The starting design is a 66-residue minibinder that lays its third helix across strands, loops and a short helix of its target, a methyltransferase domain protein from Gammaproteobacteria. Its first two helices add contacts on either side.

Target sequence: MQKDIFLSSEADQWFKRNIESLKDKLAIDDYLYQNIKKLDAKGKVLEVGASIGYRLGWLKSDGYQVVGIEPSKEAVNYGIANSDLTELELLVGDASTFLDKCVSKFDMIIFGHSLYLMDPEDLPNIVANTMRLLNEDGYIVIFDFDSDPQKNPYHHRENLYSYKMEFDTLFTWNPCFKLISKKIMQHDGSTSVGNKHEDCALSIIKRVDLKHAYPTLA

Starting binder sequence: LSPDDDLSDDELFEELKRLFEARLAESGGGETQREAAQAILAWMREQGFSEDTIYTAKIFLQALIA

A model of the two together, with the target as the first chain:
């Protein structure tokens, strides 16, 4: 399972390769964070694949209650040592186990460049648990690749693959989960040039109540 | 609650909830929910709970914070 490789080694290796870039992150330059701010949402937020927790730090300063799950122990230790995040706010682990065991409800669940590295066989349980843990009127925010289904070699490690798809469709088949907006862009956040193989999407999905999802027609 | 107990996830959650609520009640408002949860976690480490149990406890304790 790819999650075991990430927990045992690759997540820490990714952190080591990227630590200098992670130190330089600025809230004003972060597309995911800036679009979350536009929602004027409140409450408790979960970020899946939180890394050092820089986005959680900004959200906490905005008044959110924050929780992050990250497989890299080194990234989590760095984030806790260099921010006001605690070990109850930034946890070491894989998303599948966390979501399965979690009993807290969230007003927002964020997937940032995380779903494309999950094993496809884990996705049904991840989706079901995300739906279970999201409050009504809460949001799912996805910033990830957005393409026809593809399996690509992961260039940093043999026997790892990216599994790309249109990730918003994992939720929007359910009438209770409404696509509010989908912004297609290049991986670096610049305007899309129509390259479906390299494009990403920032998708915002809202959980709506049953009456809105299944209206009664007179 | 002991590191030698073989508790299911549900049993562990109920024990942690009991300890959390008891600790807050004993403090008489002098301790925040976050402080209570962190103190329970620190106590669990002192008692020698496994890293797997500690991670599960973190998941449950963060859920108890309002």

All structures and all effects of sequence changes described here are computed rather than measured. On helix 3, the binder's I59 packs against target F98, K101 and C102, while its Q62 hydrogen-bonds to target K44 and rests on V67 and L88. Binder R45 and K58 form salt bridges with target E87. From helix 1, D9 pairs with target K101 and F13 lies against target V103. Each variant carries one replacement in the binder and is compared with the incumbent, the best design so far.

L41R, in helix 2, is predicted to destabilize the complex severely. The leucine lies against target E87 and L88, but the arginine variant cannot be placed reliably on the target. Although E87 offers an opposite charge, a long, charged side chain probably suits this partly nonpolar spot poorly.

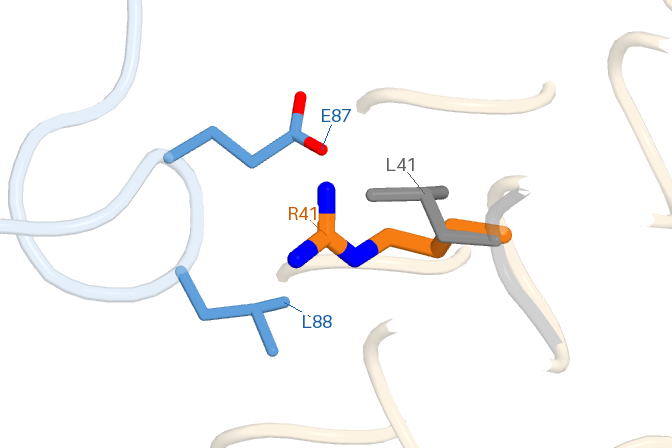
Close-up of L41R laid onto the earlier pose near target E87 and L88, with the old side chain gray, the new one orange and target residues blue. These views use one predicted model apiece and draw its polar contacts as dashes; only those that persist from model to model count as bonds in the text.

The L61I variant is expected to be a weaker binder. Both side chains only graze target L88, but the binder's L41, Y55 and T56 lose contacts with target E87, V92 and K101, respectively. Isoleucine branches close to the backbone and may disturb the seating of helix 3.

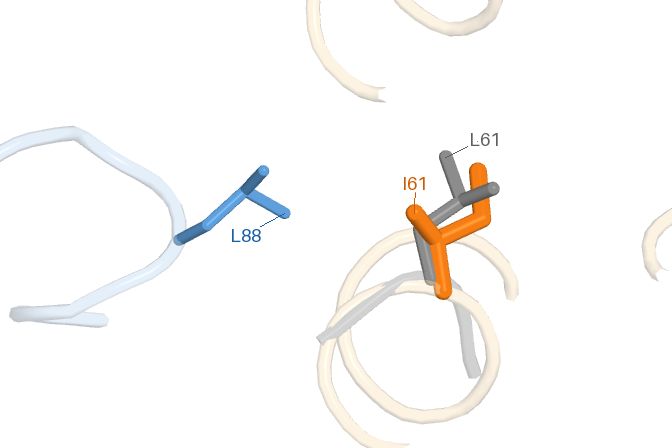
L61I beside target L88.

With Q38L, the design is expected to be a stronger binder. The glutamine in helix 2 only brushes target T86 and L88, whereas leucine packs against E87 and L88, plausibly burying more nonpolar surface. The binder also shifts: its D10 takes over from D9 at target K101, its F13 moves from target V103 to K101, and its D52 pairs with target K73. This variant becomes the incumbent.

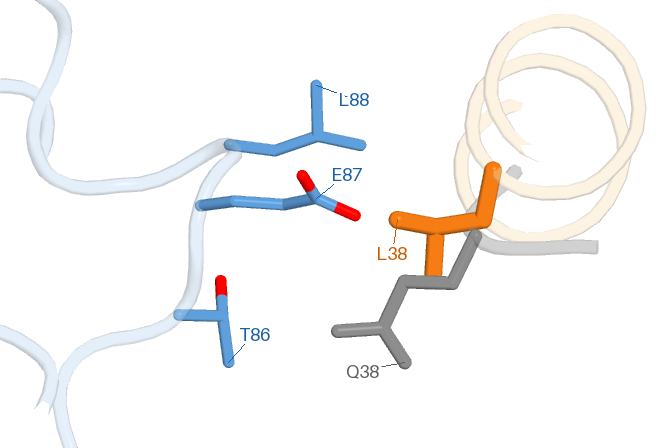
Q38L with target T86, E87 and L88.

E35Q is predicted to destabilize the complex. Neither side chain has a lasting contact with the target, so direct interactions do not explain the result. The binder slips back toward its starting pose, losing the salt bridges of D10 and D52, regaining that of D9, and placing R34 near the like-charged target K60.

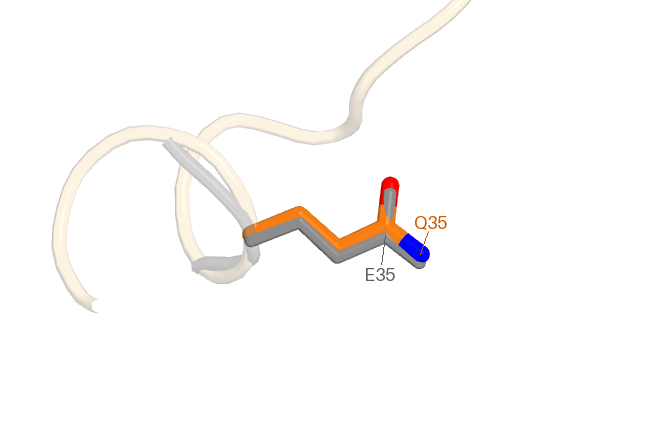
E35Q, with the old binder laid onto the new pose and no target residue close enough to draw.

At the binder's C-terminus, A66M gives what is expected to be a weaker binder. Alanine lightly touches target K44 and S104, and methionine merely skims Q65. The added bulk finds nothing to pack against, and the pose reverts as it does with E35Q.

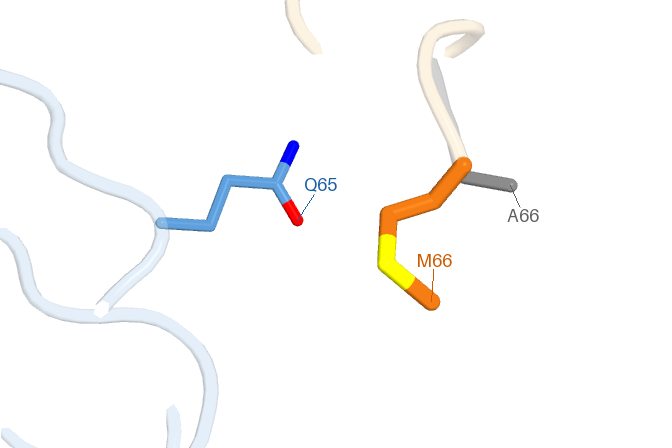
A66M near target Q65, with the old binder laid onto the new pose.

R45N leaves predicted stability essentially unchanged. The short, neutral asparagine gives up the salt bridge to target E87 and forms nothing in its place. That pair seems dispensable, perhaps because binder K58 also engages E87. The incumbent keeps its arginine.

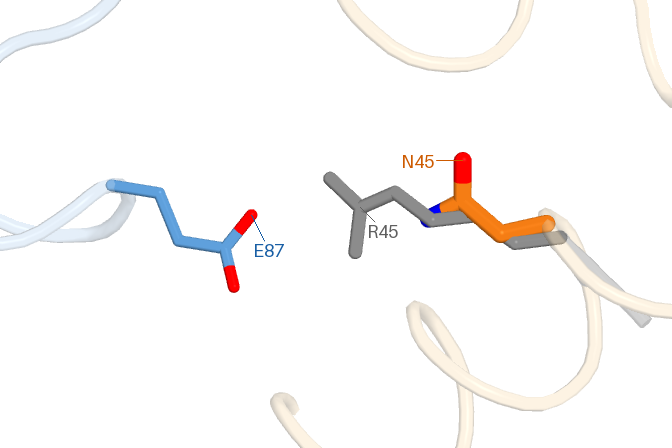
R45N beside target E87.

The I65L replacement is predicted to destabilize the complex. In the binder's terminal loop, I65 makes a backbone hydrogen bond to target S104, while leucine has only glancing contact with target Q65 and L88. The side chain's shape may help position this backbone. The pose again drifts toward the starting arrangement.

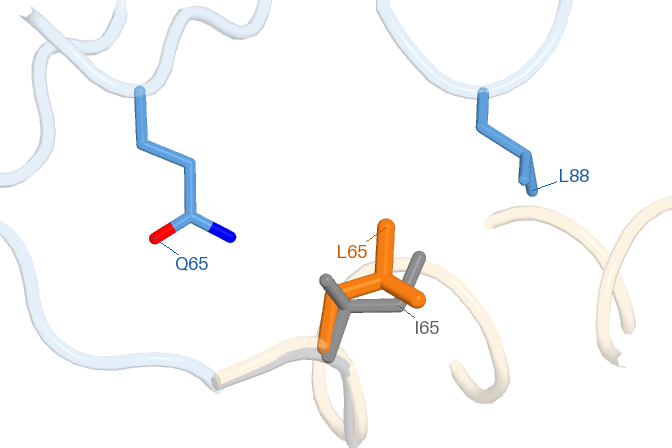
I65L near target Q65 and L88, with the old binder laid onto the new pose.

A weaker binder is expected from Y55K. The tyrosine on helix 3 lies against target K73 and V92, and lysine retains only V92. The binder also loses the salt bridge from D52 to target K73 and the packing of I59 on target I69 and L91. A positive charge may be unwelcome so near K73.

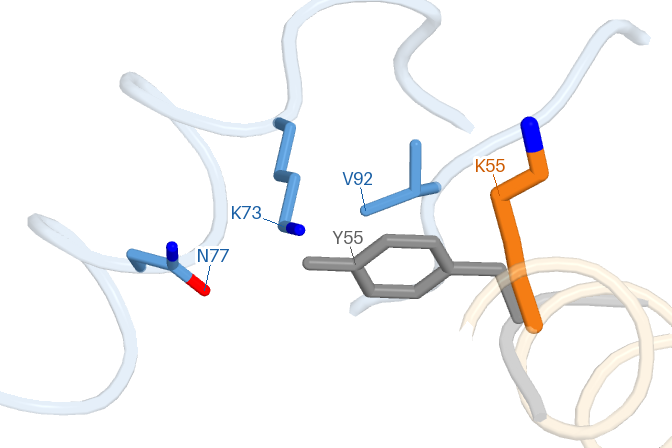
Y55K with target K73, N77 and V92.

Q62L is predicted to make the complex less stable. In the incumbent, Q62 packs against target V67, L91 and F98 and hydrogen-bonds to the backbone of L88. Leucine contacts V67, L88 and L91, but its side chain cannot hydrogen-bond, which may account for the loss. The pose shifts too, exchanging the salt bridges of binder D10 and D52 for ones from D9 and R34.

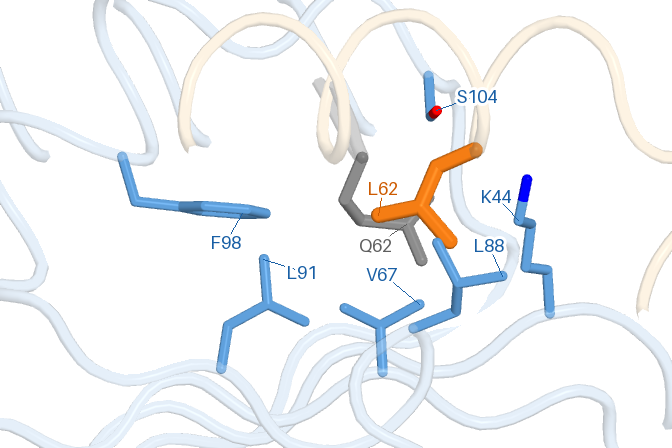
Q62L among target K44, V67, L88, L91, F98 and S104.

The L38M variant is expected to be a weaker binder. Methionine covers the same target residues, E87 and L88, although binder I59 loses touch with target I69. The contacts say little about the cause, but the more compact, less flexible leucine may fit better.

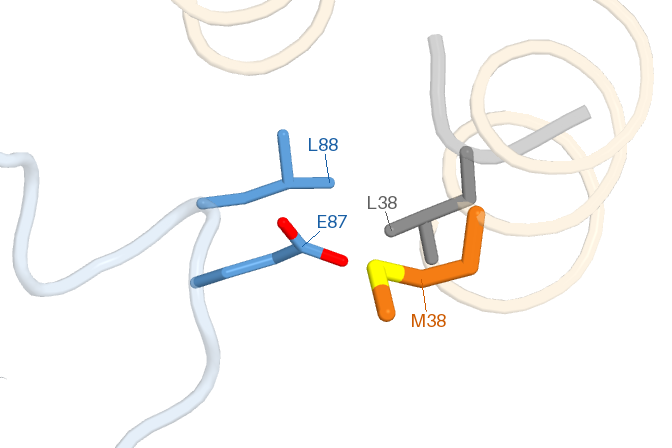
L38M against target E87 and L88.

W43Y makes no appreciable difference to predicted binding. Neither aromatic residue at this helix 2 position engages the target consistently, and the incumbent stands.

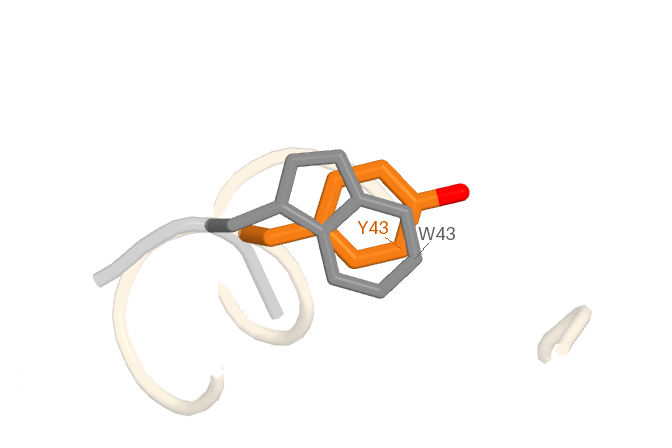
W43Y, with no target residue close enough to draw.

For F13P, the prediction is a strongly destabilized complex. Phenylalanine rests on target K101, whereas proline has no steady contact and, lacking a backbone NH, probably distorts helix 1. The binder moves, gaining helix 2 contacts with target T86, E87 and L88 while its D52 and Y55 lose their hold around target K73 and V92.

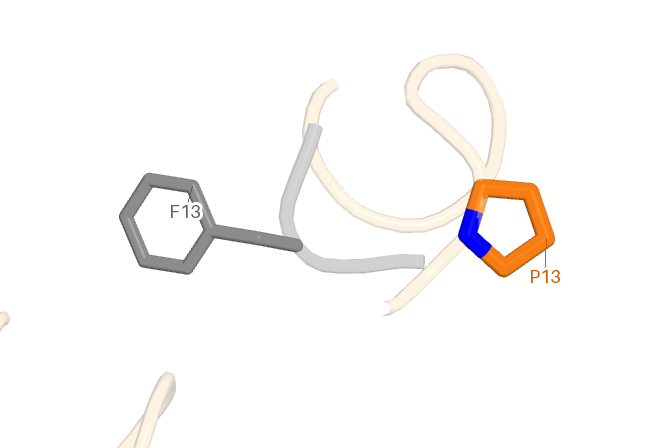
F13P, with the old binder laid onto the new pose and no target residue close enough to draw.

Y55A is expected to bind about as well as the incumbent. Alanine gives up target K73 and scarcely reaches V92, while binder K58 gains packing on target L91. The ring thus appears dispensable, which suggests that Y55K suffers from what lysine introduces. The tyrosine is retained.

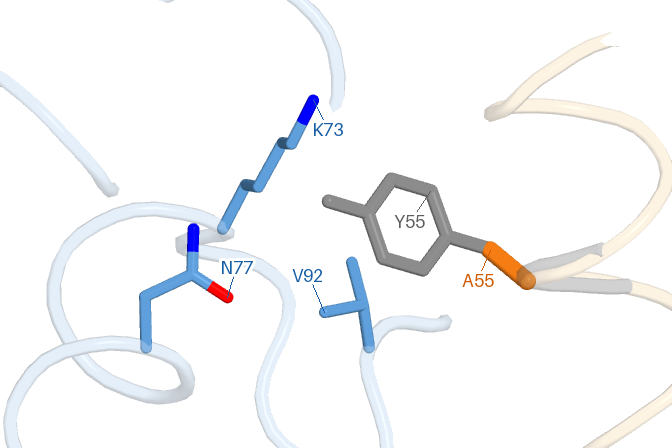
Y55A with target K73, N77 and V92.

R34M is predicted to stabilize the complex. Arginine makes only fleeting contact with target T86, L88 and E89, but methionine packs against all three. An uncharged chain likely covers this loop better, and it avoids the repulsion from target K60 seen in some poses. The binder shifts, with L38 reaching target T86, D9 and F13 returning to target K101 and V103, and D52 releasing target K73. The new incumbent carries Q38L and R34M.

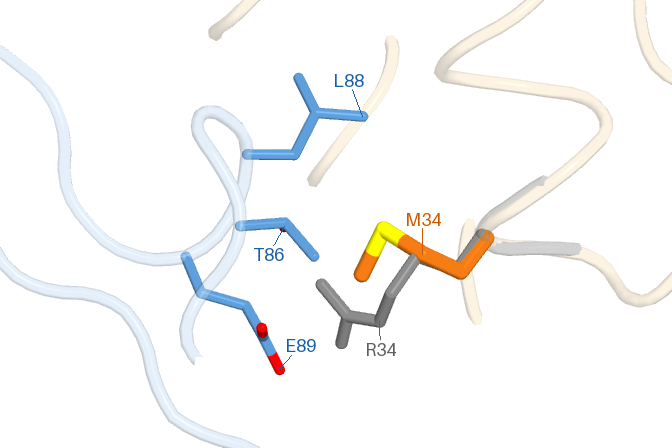
R34M against target T86, L88 and E89, with the old binder laid onto the new pose.

The K58D variant is expected to be a far weaker binder. Lysine pairs with target E87 and packs on L88. Aspartate contacts L91 but sets a negative charge beside E87, presumably turning attraction into repulsion. Across the interface, binder F13 and F60 lose target V103, and binder I59 loses C102.

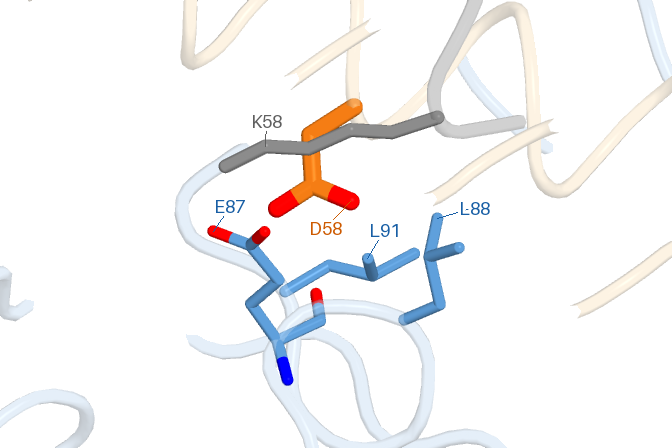
K58D with target E87, L88 and L91.

Y55I is predicted to destabilize the complex. In the current pose the tyrosine lies on target G93, whereas isoleucine just grazes V92. Binder I59, F60 and L61 also lose contact with target C102, V103 and L88, respectively. Since alanine is tolerated in the earlier incumbent, the cause may be isoleucine's branching within the helix rather than the missing ring.

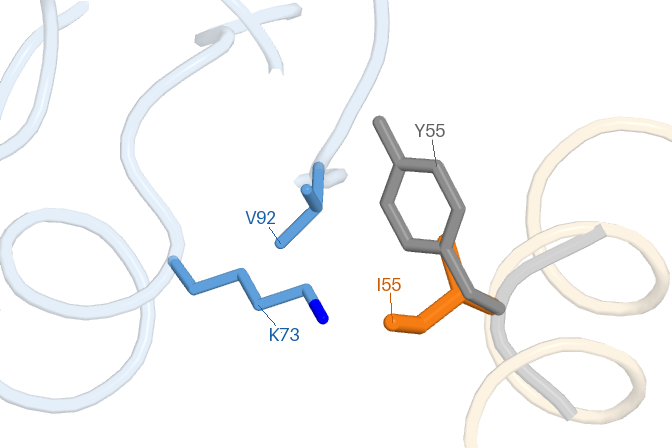
Y55I near target K73 and V92, with the old binder laid onto the new pose.

Predicted stability is about the same with F13Y. Both rings pack against target V103, and the added hydroxyl gains no new partner. The incumbent is unchanged.

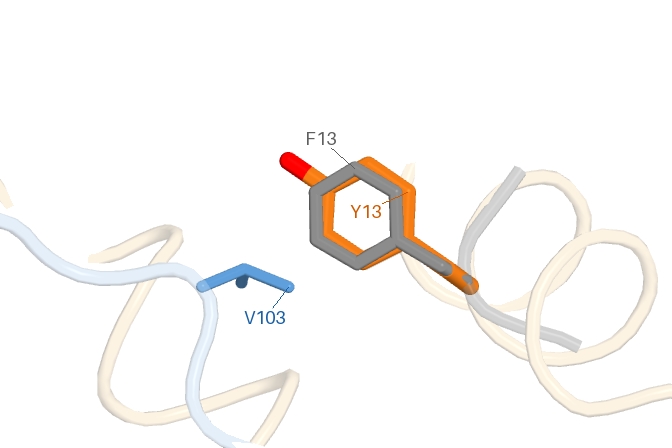
F13Y against target V103.

Q62W is expected to yield a stronger binder. In this pose, glutamine hydrogen-bonds to target K44 and contacts V67 and L88. Tryptophan spreads across target K44, Q65, V66, V67, L88, S104 and F106, bonding to Q65 through its own backbone and to the backbone of V66 through its side chain. Unlike leucine, it combines a broad surface with a hydrogen-bond donor, which likely explains the gain. Binder Y55 and K58 pick up target L91, while binder A63 loses V103 and S104. The replacement is kept.

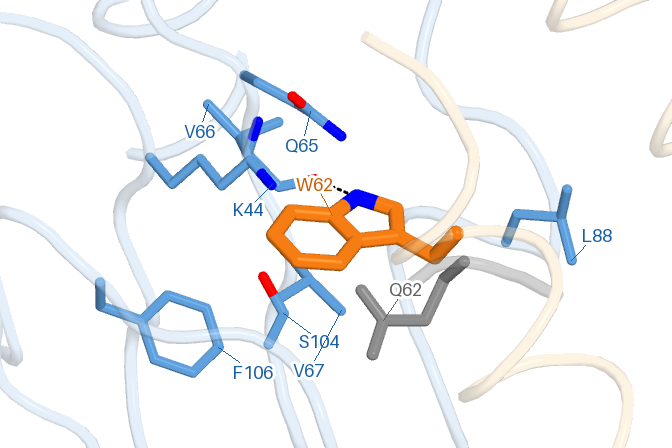
Q62W among target K44, Q65, V66, V67, L88, S104 and F106.

The best design overall combines R34M, Q38L and Q62W. Its interface is modelled with confidence, and it is expected to be a much stronger binder than the starting design.

Final binder sequence: LSPDDDLSDDELFEELKRLFEARLAESGGGETQMEAALAILAWMREQGFSEDTIYTAKIFLWALIA

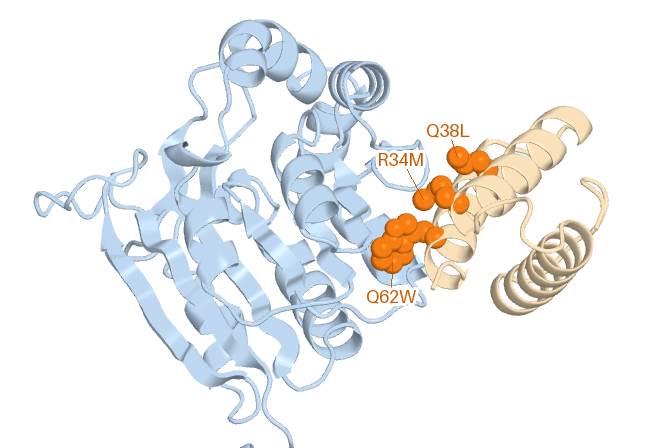
The final complex, with the target pale blue, the binder pale orange and side chains that differ from the start as orange spheres.

Against this target, the predictions favor nonpolar cover for the loop from T86 to E89, supplied by methionine at binder position 34 and leucines at 38 and 41. They also favor a large aromatic hydrogen-bond donor at 62, against the strands around target V67, and a lysine at 58 opposite target E87. Binder I59, never varied, spans target F98, K101 and C102, and either phenylalanine or tyrosine at binder 13 serves against target V103. Binder positions 43 and 45 tolerate the replacements tried, and 55 accepts alanine.

The predictions most strongly disfavor arginine at 41, aspartate at 58 and proline in helix 1. They also argue against lysine at 55, isoleucine at 55 or 61, and leucine at 62. Even conservative changes at 35, 38 and 65, or extra bulk at 66, carry a predicted cost.